Scientist: The target is an immunoglobulin V-set domain-containing protein from the pike Esox lucius: MPIVGSLKTCQYYGALGGTVYLRLVTDDIENTDINLKKDPSGKSIDLFRRKNKTNFINEAIKSRSEFFINNGTLKISNIERSDAGEYSSETFNSSGISLTCIRFQLSIEGKYPTFCSFN

The starting design is a 65-residue minibinder: QRLDMTQFPVELDGKEYHILFYFKNGKVKYDVFGDNVTPEIAARLLRKLMKNERNRRLLLAFIAQ

Folding the sequences together gives this model.
């Protein structure tokens, strides 16, 4: 039987010049690999990758972002209009097996609560 | 439909913080993000979150689901 990861969808909101916190992984954070992409349905851009405990952050956000290993969260500051849109985040265990897949939207409409649900 | 996580931005003393609420083992847990978070700052943030009518209603609905 194929192993199927969980699908989660989230709606995030940001304000221009503000900050967003993206929760990418919740369990076994130190041993979990991550691939965060922007515009997954189009010309997909790798924004953040964590592999074998080594982090890569795309130059587009490197100067205004930080990953917090303690809670599996990527902080992006000084939000720009071009940050709006669709994202996907996938996690993998140390054997390369997919664990979760999160699809989310970032809307630039001000500071509102974020919400996520499983489908 | 059913939420497993919600996150609230809260400003305190000119600084931006975020409070994330989620379920773990059937219980509501939270994490606080921001500069130099201490238990005192976390308590102040939670009080301020509850003072905002919209945020209070949303959090209570999340907890009660």
């Amino acid at each position: 039987m194929p192993i199927v990861g969980s699908l989660k969808t989230c709606q995030y909101y940001g304000a221009l010049g503000g900050t967003v916190y993206l929760r990418l992984v919740t369990d076994d954070i130190e041993n979990t690999d991550i691939n965060l992409k922007k515009d997954p349905s189009g010309k997909s851009i790798d924004l953040f990758r964590r592999k074998n405990k080594t982090n890569f952050i795309n130059e587009a956000i490197k100067s205004r972002s930080e990953f917090f290993i303690n809670n599996g969260t990527l902080k992006i500051s000084n939000i720009e209009r071009s940050d709006a849109g669709e994202y996907s985040s996938e996690t993998f265990n140390s054997s390369g097996i997919s664990l979760t897949c999160i699809r989310f939207q970032l809307s630039i409409e001000g500071k509102y609560p974020t919400f996520c649900s499983f489908n | 439909q059913r939420l497993d996580m919600t996150q609230f931005p809260v400003e305190l003393d000119g600084k931006e913080y975020h409070i994330l609420f989620y379920f773990k083992n059937g219980k509501v847990k939270y994490d606080v993000f921001g500069d130099n978070v201490t238990p005192e700052i976390a308590a102040r943030l939670l009080r301020k979150l509850m003072k905002n009518e919209r945020n209070r209603r949303l959090l209570l609905a999340f907890i009660a689901q």

Where do they meet?

Colleague: The binder's first strand pairs with a target strand, through backbone hydrogen bonds from binder Asp4, Met5 and Gln7 to target Cys116 and Thr114. Its second and third strands lie against target Thr19, Tyr21, Arg23, Asn71 and Thr73. These structures and every change in binding are computed, not measured.

Scientist: The first trial is L3Y. Binder Leu3, in the opening loop, rests on target Phe115. What does tyrosine do?

Colleague: It is predicted to be harmless but no improvement, so the baseline, our best design so far, stays. Tyr3 reaches target Phe115, Cys116 and Ser117, and binder Gln1 gains a hydrogen bond to that serine, without evident benefit.

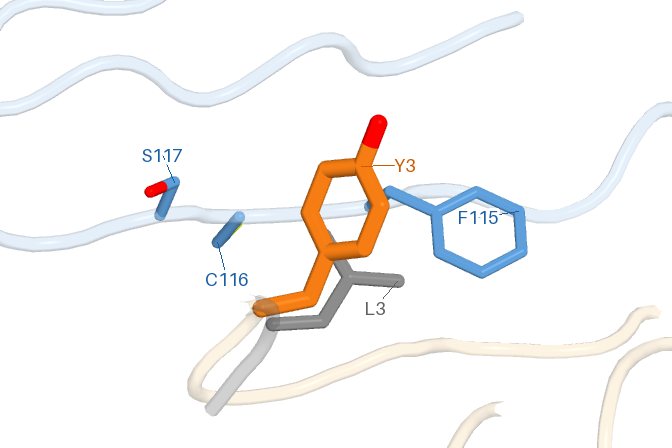
L3Y, with the old side chain gray, the new one orange, and target Phe115, Cys116 and Ser117 blue. Only one of the repeated predictions is pictured each time, with dashes for its possible hydrogen bonds; only those that persist from model to model count as bonds in the text.

Scientist: Binder Pro9, in the first strand, sits against target Lys111 and Tyr112. What about P9H?

Colleague: Computed binding goes down sharply, and proline stays. The histidine cannot be placed reliably. Proline's compact ring and constrained backbone may be what fits this spot.

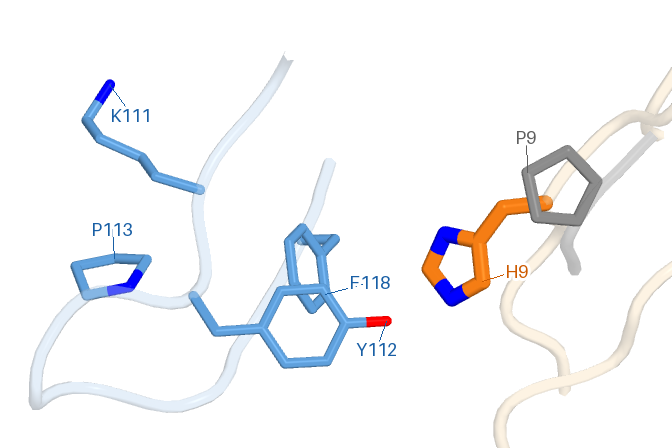
P9H beside target Lys111, Tyr112, Pro113 and Phe118.

Scientist: And R2Q? Arg2, in the binder's loop, only grazes target Ser117.

Colleague: Computed binding holds level, and the baseline is unchanged. Gln2 just brushes target Ser117 and Phe118, so probably neither side chain contributes much.

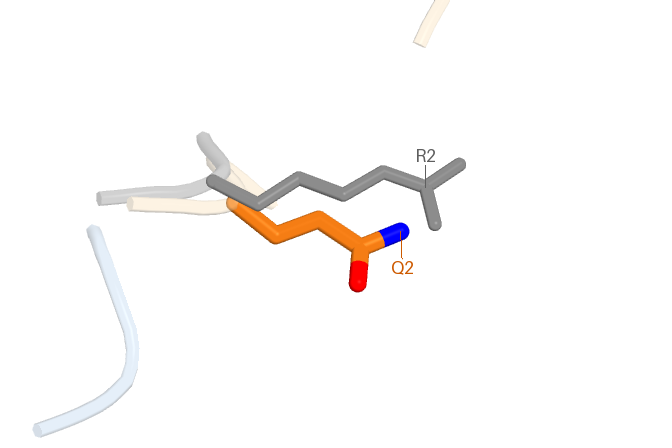
R2Q, with no target residue near enough to be drawn.

Scientist: In the second strand, binder His18 hydrogen-bonds to the backbone of target Thr19 and leans on target Tyr21. How does H18Y fare?

Colleague: It gives a poorer predicted binder and is dropped. Tyr18 keeps both interactions, while binder Gln1 gains a hydrogen bond to target Ser117 and binder Glu16 meets target Lys111. The contacts don't explain the loss.

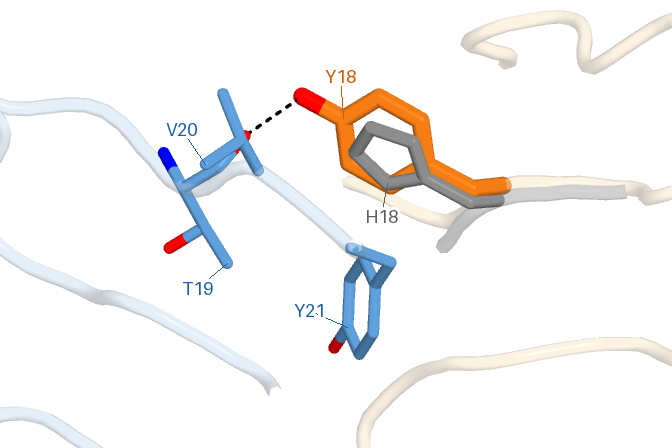
H18Y with target Thr19, Val20 and Tyr21.

Scientist: Along that strand, binder Leu20 lies against target Arg23. What happens with L20M?

Colleague: The mutation is predicted to be helpful and enters the baseline. Met20 still contacts target Arg23, and binder Tyr22 now joins it. The flexible, unbranched methionine may let the arginine settle against both.

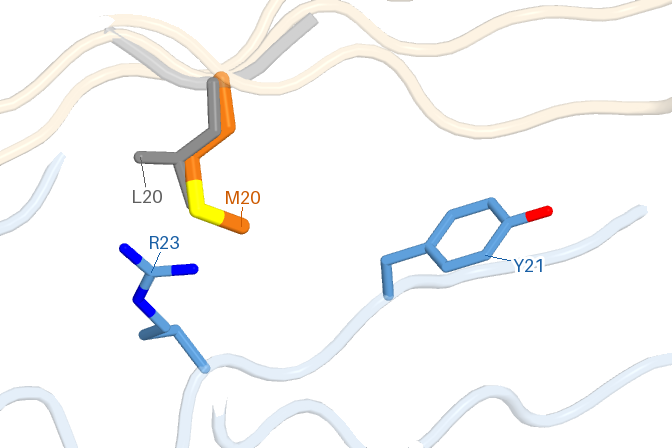
L20M near target Tyr21 and Arg23.

Scientist: In this baseline, binder Gln1 touches target Ser117 and hydrogen-bonds to it. What does Q1P do?

Colleague: It is predicted to be harmless, though it isn't adopted. Pro1 loses the hydrogen bond and hardly reaches the serine, suggesting that this bond at the chain's tip is worth little.

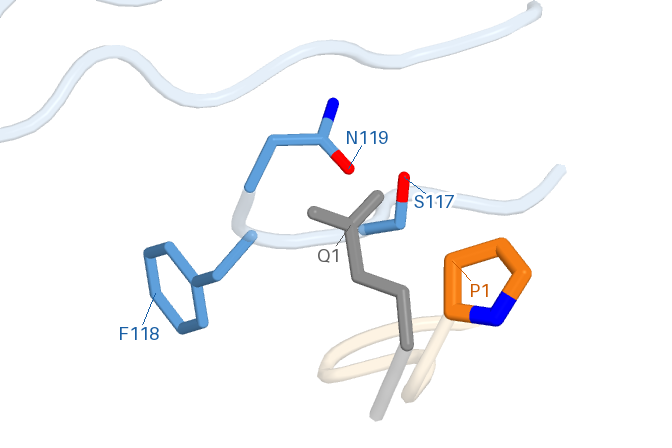
Q1P alongside target Ser117, Phe118 and Asn119.

Scientist: Binder Asp4 pairs with the backbone of target Cys116, and both rests on target Phe118 and hydrogen-bonds to its backbone. And D4E?

Colleague: Predicted binding is about the same, so aspartate remains. Glu4 keeps the strand pairing and packing, but trades the Phe118 hydrogen bond for a salt bridge to target Lys8. The two may roughly cancel.

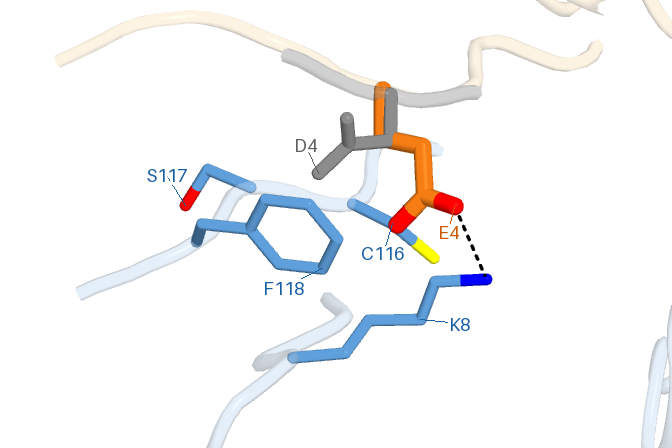
D4E among target Lys8, Cys116, Ser117 and Phe118.

Scientist: Binder Gln7 lies against target Thr114, pairs with its backbone, and hydrogen-bonds to the backbone of target Tyr21. What comes of Q7K?

Colleague: It is predicted to destabilize the complex severely and is discarded. The lysine's position is uncertain. Glutamine's neutral amide probably ties the two target segments together in a way a charged amine cannot.

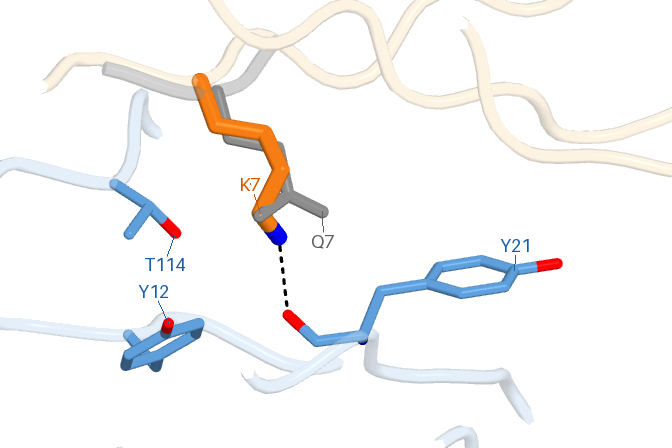
Q7K with target Tyr12, Tyr21 and Thr114.

Scientist: Glu16, in the binder's second strand, has only glancing contact with target Gly18, Thr19 and Lys111. How about E16F?

Colleague: That is predicted to be harmful, and glutamate stays. Phe16 finds no lasting contact with the target. The mutation may give up a useful negative charge near target Lys111 while leaving a hydrophobic ring exposed.

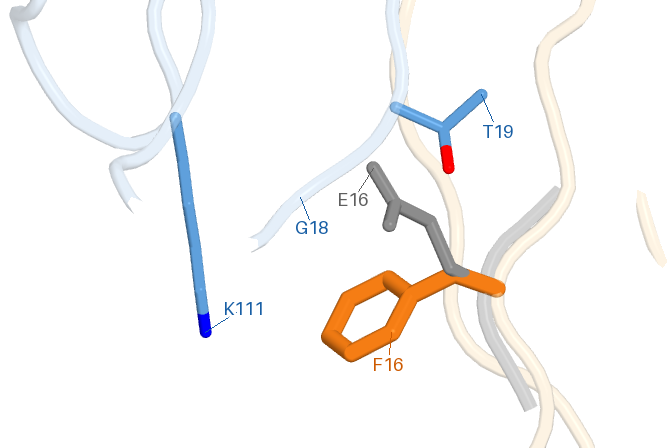
E16F near target Gly18, Thr19 and Lys111.

Scientist: L3Y comes up again, now with binder Met20 present and Leu3 still on target Phe115. What is the result?

Colleague: Computed binding goes up, and the baseline becomes L3Y+L20M. Tyr3 lies against target Phe115 and Cys116, plausibly covering more surface than leucine. It makes those contacts in the first trial too, so they don't explain why the predicted gain appears only here.

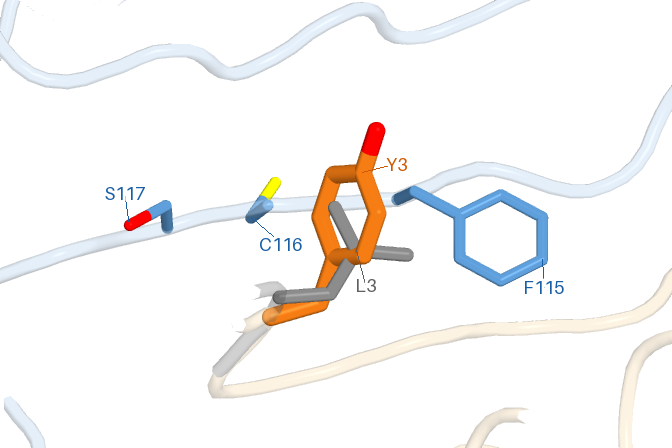
L3Y beside target Phe115, Cys116 and Ser117.

Scientist: Then Y3N replaces that tyrosine on target Phe115 and Cys116. How does it compare?

Colleague: The variant is a poorer predicted binder, so tyrosine is kept. Asn3 merely skims target Phe115, Cys116 and Ser117. Target Phe118 loses its hydrogen bond from binder Asp4 and its contact with binder Met5, although Asp4 gains a salt bridge to target Lys8. A small polar side chain seems unable to cover this patch.

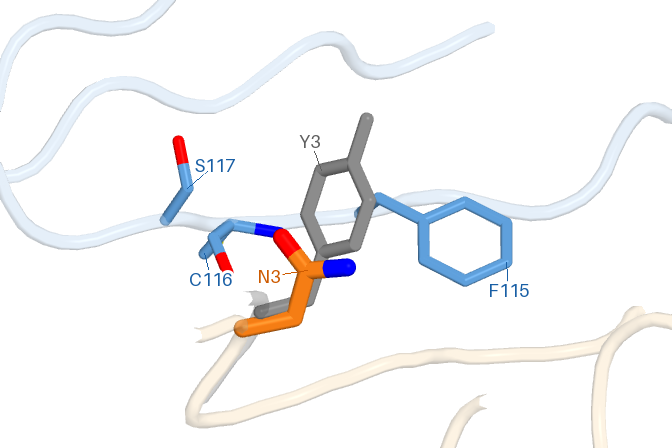
Y3N beside target Phe115, Cys116 and Ser117.

Scientist: In the third strand, binder Phe33 contacts target Tyr21, Phe68, Asn71 and Thr73. What does F33L do?

Colleague: It is predicted to stabilize the complex greatly and is carried forward. Leu33 retains only target Tyr21, but binder Asp35 gains a salt bridge to target Lys75. The smaller side chain may let the neighboring loop settle closer, so the ring's wider contacts need not have meant a better fit.

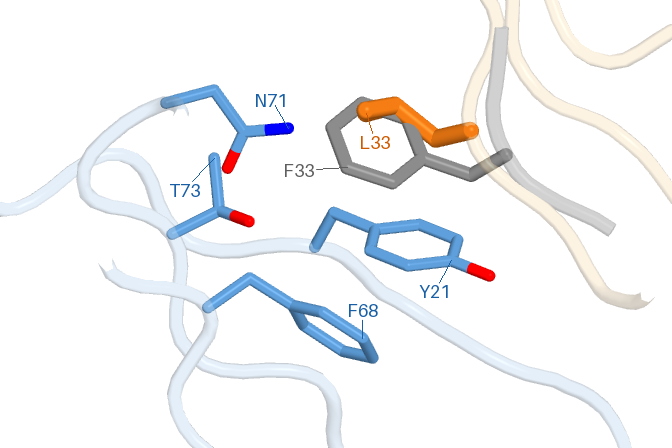
F33L with target Tyr21, Phe68, Asn71 and Thr73.

Scientist: Binder Arg2 now hydrogen-bonds through its backbone to target Ser117. And R2N?

Colleague: It is predicted to be harmless, leaving the baseline as it is. Asn2 makes the same bond, which presumably needs no particular side chain.

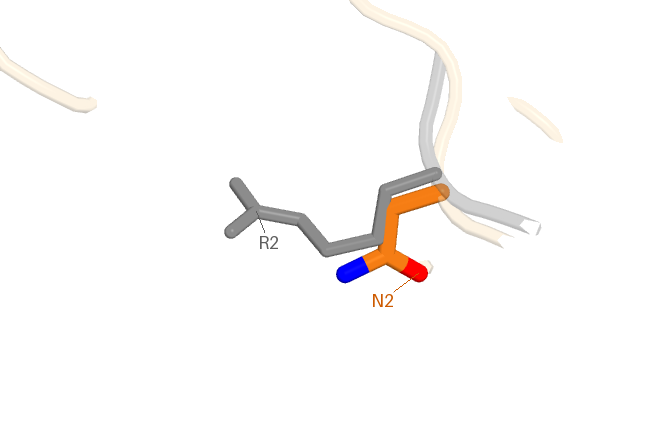
R2N, with no target residue within drawing distance.

Scientist: Binder Glu16 now rests on target Thr19, hydrogen-bonds to its backbone, and forms a salt bridge with target Lys111. What about E16N?

Colleague: Computed binding goes down, and the mutation is set aside. Asn16 loses those interactions and scarcely reaches the lysine. Together with E16F, this suggests that the position needs glutamate's charge, perhaps also its reach.

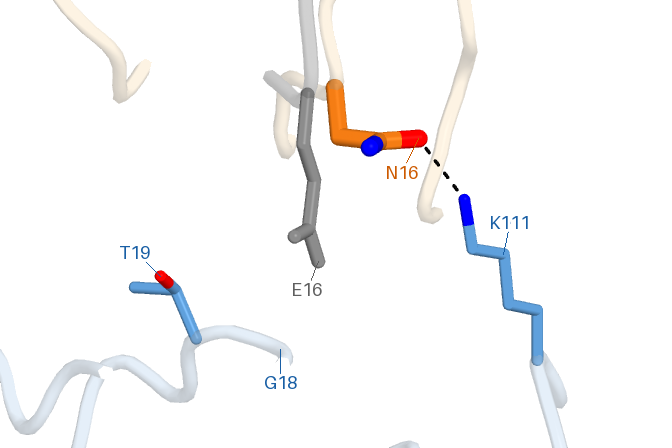
E16N near target Gly18, Thr19 and Lys111.

Scientist: In the first strand, binder Thr6 hydrogen-bonds to the backbone of target Thr114 and touches target Phe115. How does T6V fare?

Colleague: Computed binding is essentially unchanged, and threonine stays. Val6 keeps the packing without the hydrogen bond. Binder Arg2 shifts its backbone bond from target Ser117 to Phe118, binder Asp4 swaps its Phe118 bond for a salt bridge to target Lys8, and binder Met5 leaves target Tyr12. Valine's similar shape may suffice, or these shifts may offset the loss.

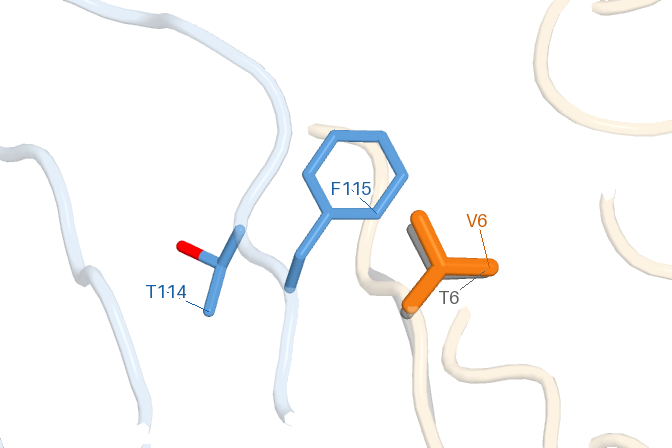
T6V alongside target Thr114 and Phe115.

Scientist: Binder Phe8, on the same strand, sits on target Pro113. What happens with F8W?

Colleague: It is an equally good predicted binder, and the baseline stands. Trp8 reaches target Phe115 as well as Pro113, but Leu58, in the binder's second helix, loses its contact with Phe115. One contact apparently just replaces another.

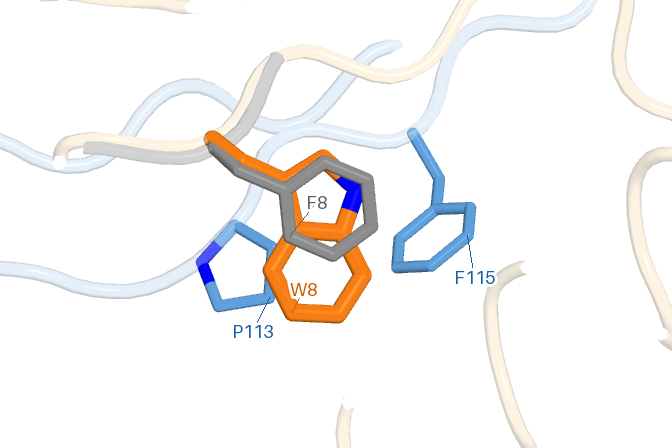
F8W with target Pro113 and Phe115.

Scientist: Which design comes out best overall?

Colleague: L3Y+L20M+F33L is a far better predicted binder than the start, with a confidently modelled interface. Its sequence is: QRYDMTQFPVELDGKEYHIMFYFKNGKVKYDVLGDNVTPEIAARLLRKLMKNERNRRLLLAFIAQ

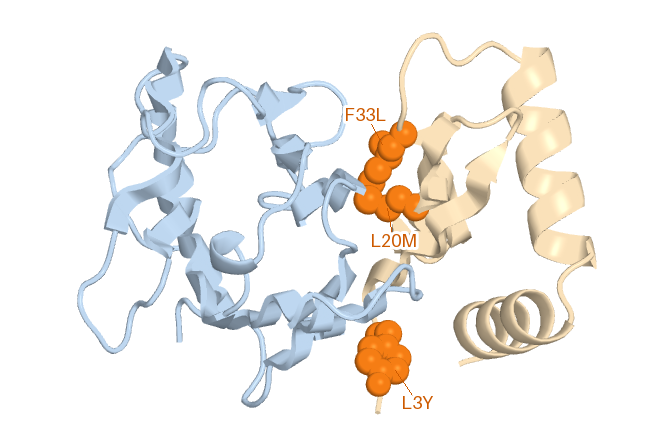
The whole final complex, with the target pale blue, the binder pale orange, and the side chains changed by L3Y+L20M+F33L as orange spheres.

Scientist: So what does this target want from a binder?

Colleague: The predictions favor a strand paired with the target backbone at Thr114 and Cys116, carrying Gln7 to reach the backbone of target Tyr21 and Pro9 to fit against target Lys111 and Tyr112. On the binder's second strand, they favor acidic Glu16 by target Lys111, His18 by target Thr19 and Tyr21, and flexible Met20 on target Arg23. At binder position 33 they prefer leucine to the bulkier phenylalanine, with nearby Asp35 pairing with target Lys75. An aromatic Tyr3 over target Phe115 is favored too, at least with Met20 present.

Binder positions 1, 2, 4, 6 and 8 tolerate the substitutions tried, without predicted gain. The predictions argue most strongly against lysine at binder position 7 and histidine at 9, and also against phenylalanine or asparagine at 16, tyrosine at 18 and asparagine at 3.